# Fitting a minibinder to a ribonuclease P subunit

An arginine projects from a helix of the Branchiostoma ribonuclease P protein subunit p14-like, near a small hydrophobic patch and the edge of a strand. This site is the target of an 80-residue helical minibinder. All structures and binding effects here are computed, not measured.

Target sequence: MKRIVSKGDAPYYYLKVLLEFEDKTMAVDVLTFRTVIMKAMMSMYGEVGAAVQIDILKYEDKTISAILRVAGSNMVKLWGALTMLSYYDEKPCAFRVHQVSPFLMAFAASSRQLLLHTE

Starting binder: SSEKIQKAIDRAKRARDRTDHVYVKAVLQRLVEELEEMKREGSSLEEARKVVDKYMAMFKNAAPEEDVQYLRNKLLNILQ

Predicted complex (target, then binder):
Amino acid sequence: MKRIVSKGDAPYYYLKVLLEFEDKTMAVDVLTFRTVIMKAMMSMYGEVGAAVQIDILKYEDKTISAILRVAGSNMVKLWGALTMLSYYDEKPCAFRVHQVSPFLMAFAASSRQLLLHTE
Amino acid sequence: SSEKIQKAIDRAKRARDRTDHVYVKAVLQRLVEELEEMKREGSSLEEARKVVDKYMAMFKNAAPEEDVQYLRNKLLNILQ
């Protein structure tokens, strides 16, 4: 029997990220949130290097936060770009990467805690 | 041409309603809104096709390319 052997890494990684602007009145929708991610990727790696599939699985407008999914082979690339961003549209901002895990269930617990906190 | 734009709206709404992908759903909602405006304004099919391509480009690296091309082709075939 023939088997296709993949890399030994987890197929996907999940990142819980927050985008924080110095201007606390910023309203950011999911379309803009992705644009900022892609700016970070483009700024660090250029157009070809930024050609990475990135999924936004969950987005919360009130906290400007998301759960991202990326192939394991691109996780370090995404994480690096997110940590290097310092402005968008001439406004100071930064991503905060709160969790990185190959398991989505870790974020279910985090989501529940956030909901209880924000009552 | 108004009938064809409506058929494209209906198809885009079906795709929007089928996806769990929060970004893809948001992009398709914007596409639906703009196509509805174009229908009201009596826009040409060529203008509607350009709007479809504008929104499909927003899916670059945000959704599987095969799925994006499938939807794009469906919408453009309706709008010709």
């Amino acid at each position: 029997m023939k088997r296709i052997v993949s890399k030994g890494d987890a197929p996907y990684y999940y990142l819980k990220v927050l985008l924080e602007f110095e201007d606390k009145t910023m309203a950011v929708d999911v379309l803009t949130f992705r644009t900022v991610i892609m700016k970070a990727m483009m700024s660090m790696y250029g157009e070809v290097g930024a050609a990475v599939q990135i999924d936004i699985l969950k987005y919360e407008d009130k906290t400007i936060s998301a759960i991202l999914r990326v192939a394991g082979s691109n996780m370090v690339k995404l994480w690096g770009a997110l940590t290097m961003l310092s402005y968008y549209d001439e406004k100071p901002c930064a991503f905060r990467v709160h969790q990185v895990s190959p398991f989505l269930m870790a974020f279910a617990a985090s989501s529940r805690q956030l909901l209880l906190h924000t009552e | 041409s108004s009938e064809k734009i409506q058929k494209a709206i209906d198809r885009a709404k079906r795709a929007r309603d089928r996806t769990d992908h929060v970004y893809v759903k948001a992009v398709l909602q914007r596409l639906v809104e703009e196509l509805e405006e174009m229908k009201r304004e009596g826009s040409s099919l060529e203008e509607a096709r350009k709007v479809v391509d504008k929104y499909m480009a927003m899916f670059k690296n945000a959704a599987p390319e095969e799925d994006v091309q499938y939807l794009r082709n469906k919408l453009l075939n309706i709008l010709q």

That arginine, target Arg34, hydrogen-bonds to the binder's backbone at Lys60 and Asn61 and rests against its Tyr23 and Ala62. Below, residues belong to the binder unless marked as the target's. Each mutant is made from, and compared with, the best design so far.

## Mutant 1

Problem: Would you expect Tyr23Gln+Arg30Ile+Lys60Trp to loosen the binder's hold?

Solution: Yes, the predicted hold is far looser, so the starting design stays. On helix 2, Tyr23 covered target Val30, Leu31 and Arg34, while Arg30 formed a salt bridge with target Asp29. The mutant has no reliable pose. Losing the ring and the charge may explain this, though tryptophan could also disturb the loop at position 60.

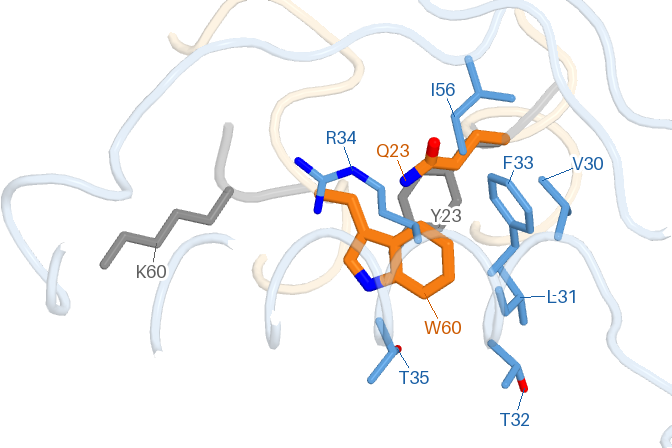
Tyr23Gln and Lys60Trp on the earlier pose near target Leu31 and Arg34, with old side chains gray, new ones orange and target residues blue. Each close-up shows one of several predicted models, with close polar atoms joined by dashes; the text counts only contacts that most of the models share.

## Mutant 2

Problem: Does Ala26Leu+Arg30Met+Asn61His+Ala62Gln hold the target more tightly?

Solution: Seemingly not; its modelled grip loosens greatly, and its placement is uncertain. Ala26 lay against target Leu31 and Ala62 against target Arg34, so larger residues may crowd both spots. Methionine also cannot keep Arg30's salt bridge.

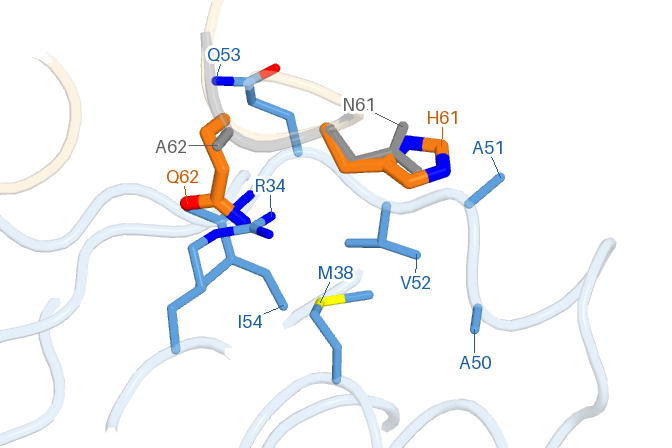
Asn61His and Ala62Gln on the earlier pose, near target Arg34, Val52 and Ile54.

## Mutant 3

Problem: Had the binder carried Ala26Leu+Arg30Gln+Met58Leu+Asn61Arg, would it hold more firmly?

Solution: No, far less firmly in the prediction. Asn61 nestled against target Ala51 and Val52 and paired backbones with target Ile54, an arrangement a long arginine may not fit. Met58 on helix 3 only grazed the target. With helix 2 also altered and no dependable pose, the cause remains open.

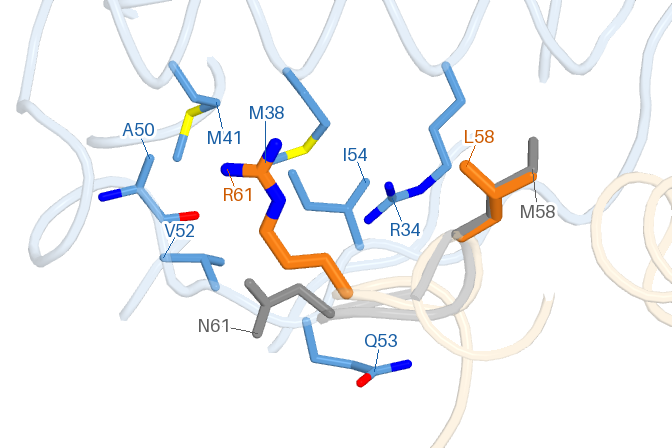
Asn61Arg and Met58Leu on the earlier pose, near target Arg34, Met38 and Val52.

## Mutant 4

Problem: Can I make Leu71Ala without losing binding?

Solution: Yes, predicted binding holds steady, though without a gain the mutation is not kept. Neither residue at this helix 4 position makes lasting contact with the target.

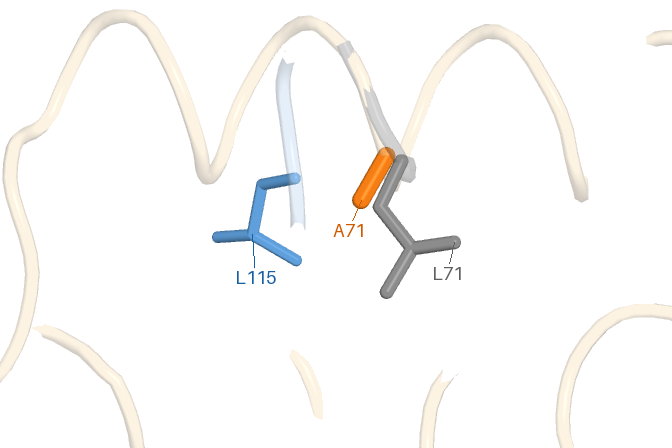
Leu71Ala and target Leu115, with the old binder laid onto the new pose.

## Mutant 5

Problem: Would Ala57Pro+Phe59Leu+Asn61Gly be a stronger or weaker candidate?

Solution: Neither; it is predicted to be equivalent, and the starting design stays. Positions 57 and 59 on helix 3 make no steady target contact. Glycine gives up Asn61's bonds and packing, and Ala26 loses its packing against target Leu31. Possibly in compensation, Asp20 pairs with target Arg69, and His21 hydrogen-bonds to the backbone of target Ile54 and Ile56.

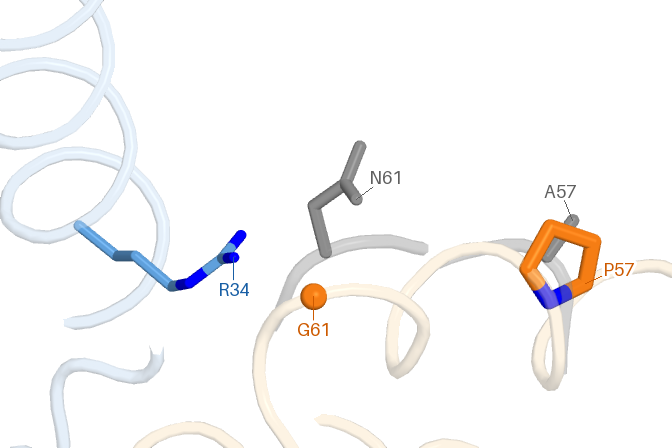
Asn61Gly and Ala57Pro with target Arg34, the old binder laid onto the new pose.

## Mutant 6

Problem: Does Pro64Ile bind more tightly than the best design so far?

Solution: No, computed binding is essentially unchanged, and proline stays. Both nonpolar residues merely brush target Gln53 from this loop position.

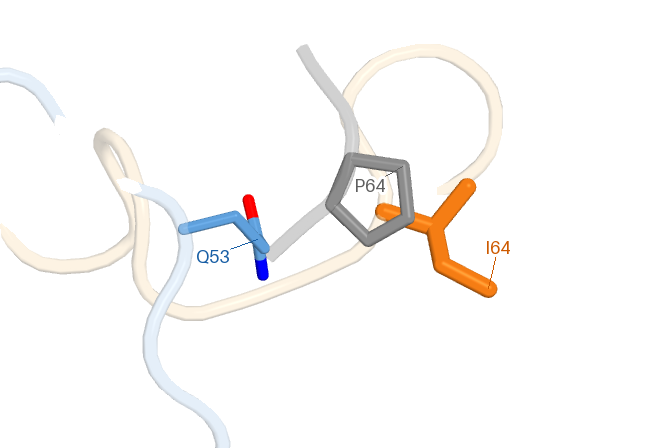
Pro64Ile beside target Gln53.

## Mutant 7

Problem: Would you expect Ala26Thr+Arg30Glu+Ala62Leu to loosen the hold?

Solution: Yes, the predicted hold loosens sharply, leaving no trustworthy pose. Glutamate puts a negative charge where Arg30 paired with target Asp29, which suggests repulsion. Threonine and leucine may also overfill the alanine positions beside target Leu31 and Arg34.

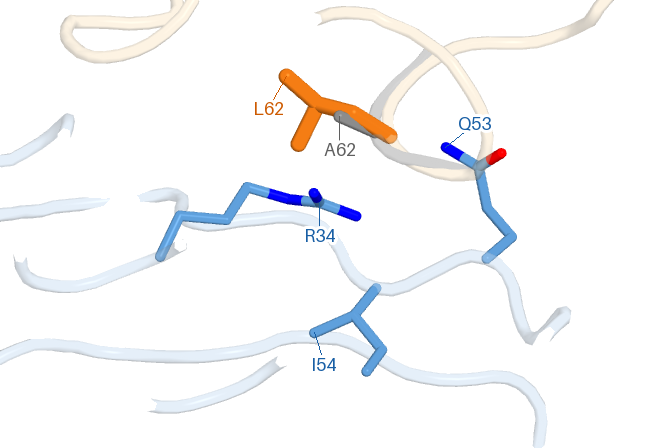
Ala62Leu on the earlier pose, near target Arg34, Gln53 and Ile54.

## Mutant 8

Problem: Does Tyr23Lys+Arg30Gln+Lys60Asp grip the target more tightly?

Solution: Seemingly not; its computed grip is much weaker and its position unresolved. Lysine replaces the ring that covered target Val30 and Leu31, and would bring positive charge near target Arg34. Neutral glutamine also forfeits the salt bridge to target Asp29.

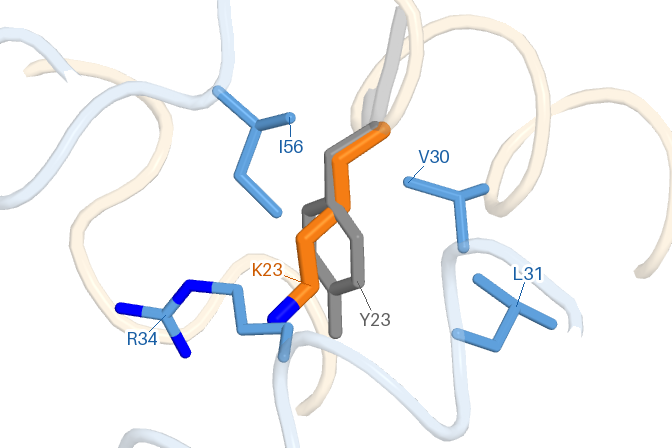
Tyr23Lys on the earlier pose, near target Val30, Leu31, Arg34 and Ile56.

## Mutant 9

Problem: Had the binder carried His21Asn, would it hold more firmly?

Solution: Yes, far more firmly by prediction, making this the best design so far. In the loop before helix 2, histidine hydrogen-bonded to target Asp55; asparagine keeps that bond and also packs against the aspartate. Val22 gains a backbone-to-backbone bond with target Ile56 and contact with target Leu57, while Asp20 forms a salt bridge with target Arg69.

The smaller amide plausibly lets the loop settle closer to the target's strand. That appears to outweigh losing Ala26's contact with target Leu31 and Asn61's backbone bond to target Arg34.

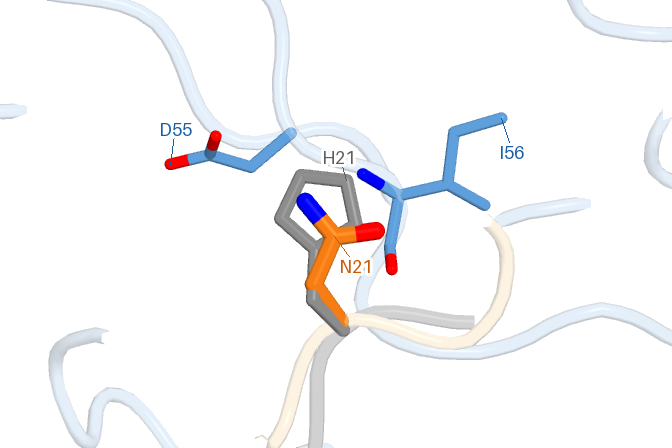
His21Asn near target Asp55 and Ile56, with the old binder laid onto the new pose.

## Mutant 10

Problem: Can I make Arg11Trp+Pro64Leu+Tyr70Trp without losing binding?

Solution: No, predicted binding drops steeply. Arg11 on helix 1 touched target Glu119, and Tyr70 on helix 4 packed against target His117 and hydrogen-bonded to its backbone. Neither tryptophan keeps a steady contact, and Tyr23 loses touch with target Ile56. Leu64 adds a backbone bond to target Gln53, apparently too little to compensate.

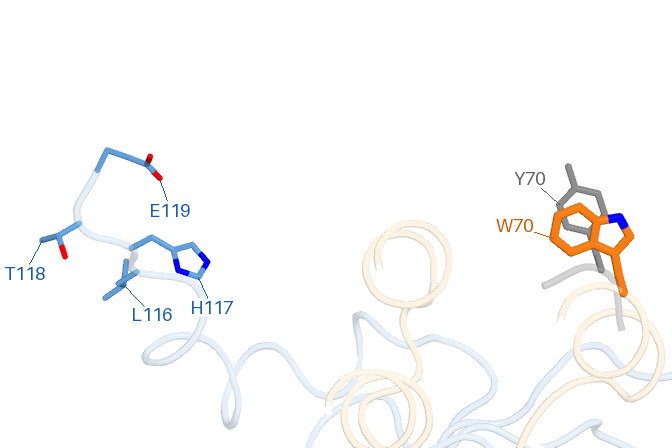
Tyr70Trp near target Leu116, His117 and Glu119.

## Mutant 11

Problem: Would Asp20Leu+Ala26Phe+Ala63Gln be a stronger or weaker candidate?

Solution: Much weaker, the prediction suggests, with no convincing pose. Leucine cannot replace Asp20's salt bridge to target Arg69. Both alanines only skimmed the target, but light contact need not mean there is room for a large side chain.

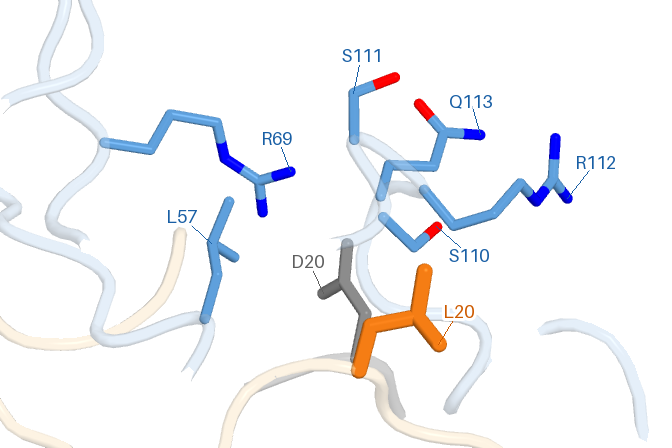
Asp20Leu on the earlier pose, near target Arg69 and Arg112.

## Mutant 12

Problem: Does Tyr23Lys+Ala62Tyr+Ala63Arg bind more tightly than the best design so far?

Solution: No; modelled binding is far weaker, and the binder cannot be placed reliably. Tyr23 and Ala62 both rested against target Arg34. Added positive charge and a bulky ring in the loop probably suit that neighborhood poorly.

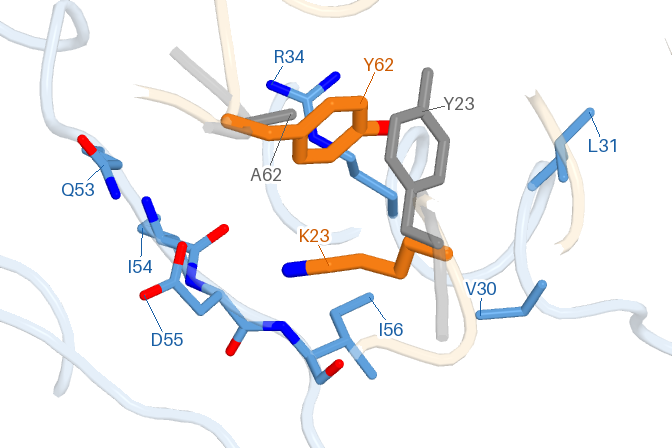
Tyr23Lys and Ala62Tyr on the earlier pose, near target Leu31, Arg34 and Ile56.

## Mutant 13

Problem: Would you expect Ala15Val to loosen the hold?

Solution: No, the predicted hold is about the same, and the mutant is set aside. Neither alanine nor valine engages the target steadily from this helix 1 position.

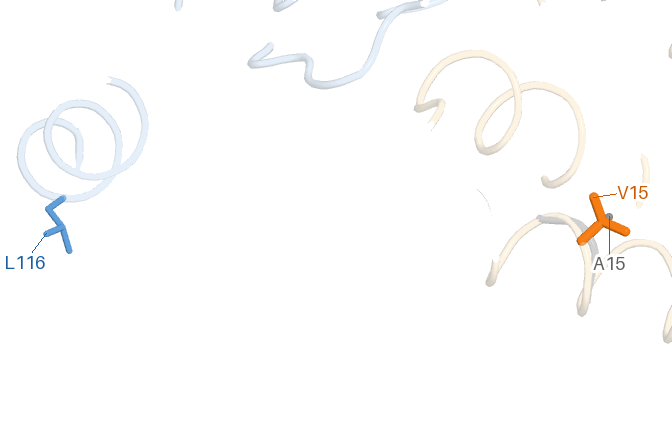
Ala15Val with target Leu116.

## Mutant 14

Problem: Does Val22Leu+Tyr23Ile+Asn61Leu+Asp67Phe hold on more tightly?

Solution: Seemingly not; its predicted grip is far looser, without a credible pose. Val22 fitted against target Ile56, Leu57 and Lys58, and Tyr23 spanned the target's helix and strand. Asp67 on helix 4 hydrogen-bonded to target His117. Hydrophobic replacements may simply lack the shapes and polarity these contacts need.

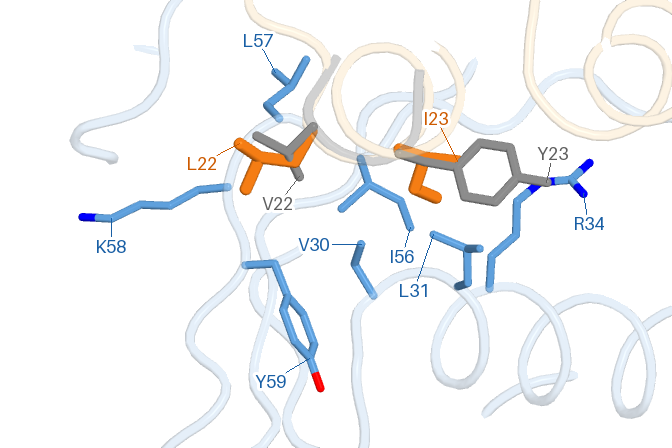
Val22Leu and Tyr23Ile on the earlier pose, near target Leu31, Ile56 and Lys58.

## Mutant 15

Problem: Had the binder carried Asn21Asp+Ala26Phe+Ala63Gln+Tyr70His, would it hold more firmly?

Solution: No, much less firmly as computed, and no clear pose emerges. Aspartate at 21 would face target Asp55, inviting repulsion where the neutral amide made a hydrogen bond. Bulk at 26 and 63, or the loss of Tyr70's bond to target His117, could contribute too.

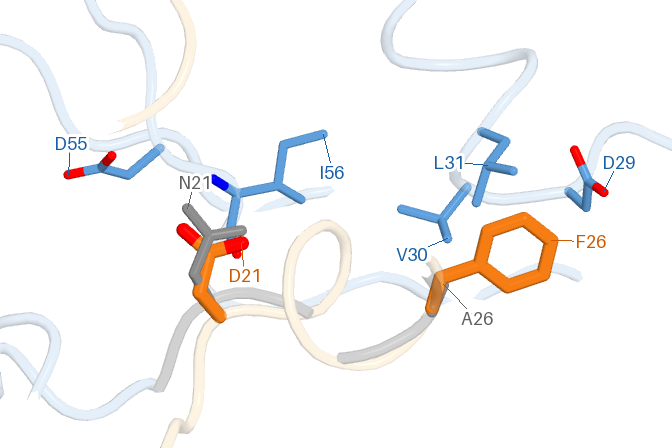
Ala26Phe and Asn21Asp on the earlier pose, near target Val30, Leu31 and Asp55.

## Mutant 16

Problem: Can I make Pro64His without losing binding?

Solution: No, binding is predicted to drop. Histidine keeps proline's packing against target Gln53 and adds a backbone bond to it, so the contacts do not explain the loss. Nor is proline always required, since isoleucine was tolerated in the starting design.

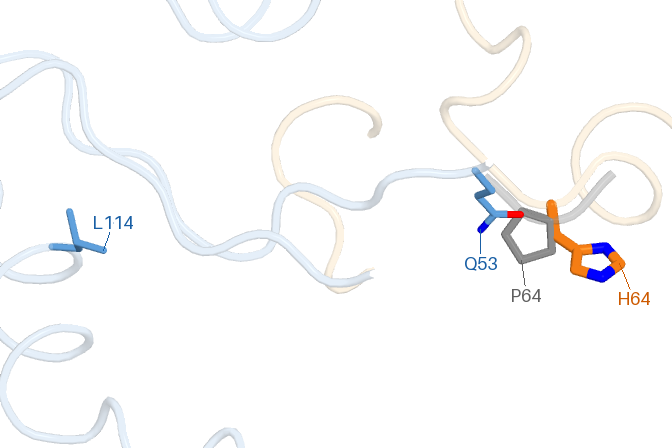
Pro64His near target Gln53 and Leu114.

## Mutant 17

Problem: Would Ala15Val+Thr19Val+Glu33Asp be a stronger or weaker candidate?

Solution: Stronger, by prediction, and all three mutations join His21Asn in the best design so far. They sit in helix 1, the following loop and helix 2, without steady target contact before or after. The pose shifts, hinting at an indirect effect that the contacts do not explain. Ala15Val alone was neutral, so the gain seems to need at least one of its companions.

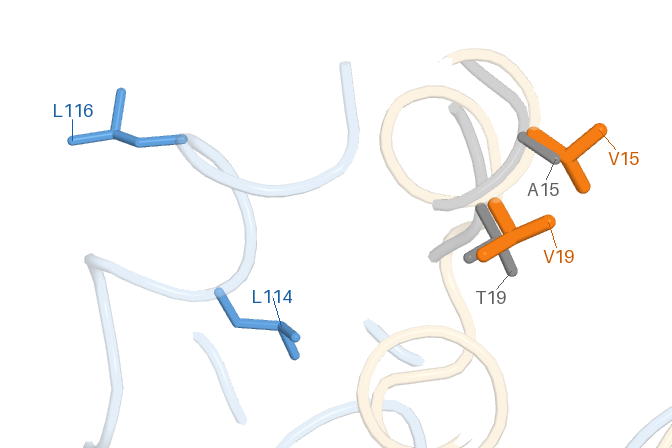
Thr19Val and Ala15Val with target Leu114 and Leu116.

## Mutant 18

Problem: Does Ala26Leu+Asn61Thr+Ala63Ser bind more tightly than the best design so far?

Solution: No; predicted binding is far weaker. Leu26 does pack against target Val30 and Leu31, Thr61 hydrogen-bonds to target Arg34, and Ser63 meets target Gln53. However, position 61 loses its backbone pairing with target Ile54, Lys60 and Ala62 release target Arg34, and Val22 leaves target Lys58. Glu65 also nears the like-charged target Asp55. The local gains appear to cost the loop its wider fit.

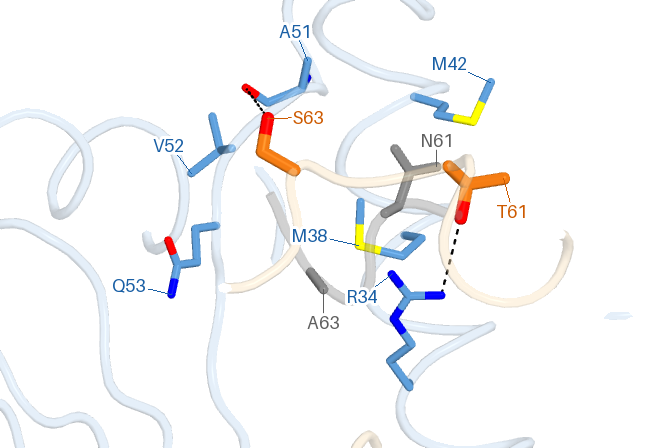
Asn61Thr and Ala63Ser near target Arg34, Val52 and Gln53, with the old binder laid onto the new pose.

## Mutant 19

Problem: Would you expect Glu3Ser+Phe59Met+Glu65Arg+Leu71Ala to loosen the hold?

Solution: No, the predicted hold tightens, and all four mutations are kept. None of the old residues touched the target steadily, and among the new ones only Arg65 on helix 4 grazes it, at target Gln53. Removing an acid in the vicinity of target Asp55 may help, but no mutant tests that alone; Leu71Ala by itself was neutral earlier.

Elsewhere, Asn21 trades target Asp55 for a hydrogen bond to the backbone of target Ile56. Val22 gains contact with target Tyr59 and Ala26 returns to target Leu31, while Asp20 loses its salt bridge to target Arg69.

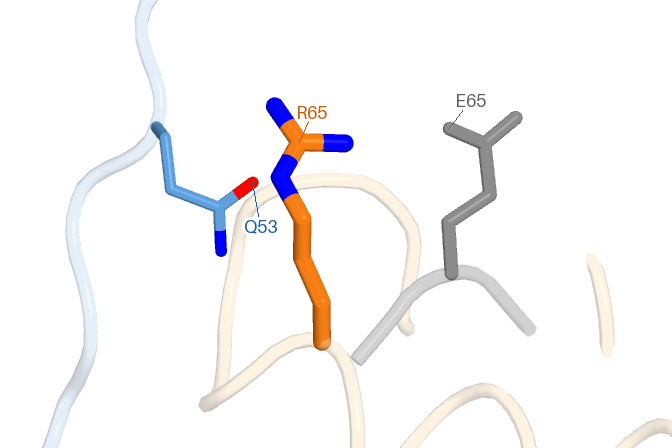
Glu65Arg near target Gln53, with the old binder laid onto the new pose.

## What this target wants

The best design overall is mutant 19, predicted to bind far better than the start. It carries Glu3Ser+Ala15Val+Thr19Val+His21Asn+Glu33Asp+Phe59Met+Glu65Arg+Leu71Ala.

Final binder: SSSKIQKAIDRAKRVRDRVDNVYVKAVLQRLVDELEEMKREGSSLEEARKVVDKYMAMMKNAAPREDVQYARNKLLNILQ

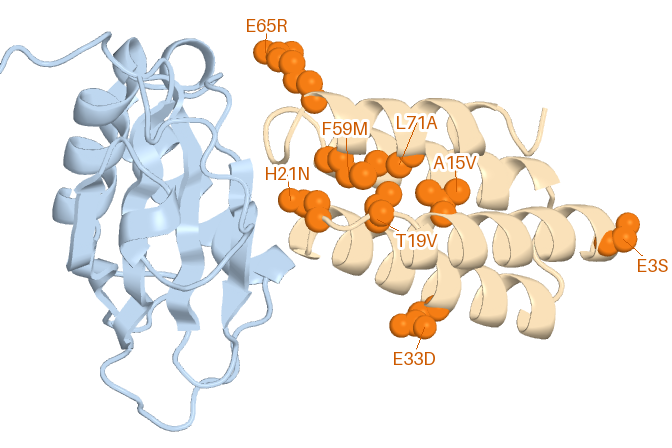
The final complex, with the target pale blue, the binder pale orange and side chains that differ from the start as orange spheres.

Along the target's strand, the predictions favor compact residues and backbone hydrogen bonds. The clearest preference is a small neutral amide at position 21, which finally bonds to the backbone of target Ile56. Val22 packs against target Lys58 and Tyr59, Asn61 and Ala62 pair backbones with target Ile54 and Ile56, and Pro64 rests on target Asp55 and Leu57.

On the target's helix, they favor an aromatic ring at 23 across target Val30, Leu31 and Arg34, small nonpolar Ala26 and Val27 against target Leu31, and a positive Arg30 opposite target Asp29. The backbone at 60 and 61 should remain placed to meet target Arg34.

The predictions disfavor histidine at 64. They also argue against replacing Tyr23 or Arg30, putting an acid at 21, enlarging 26, 62 or 63, and using bulky or branched residues at 61, although those warnings all come from mutations tested in combination.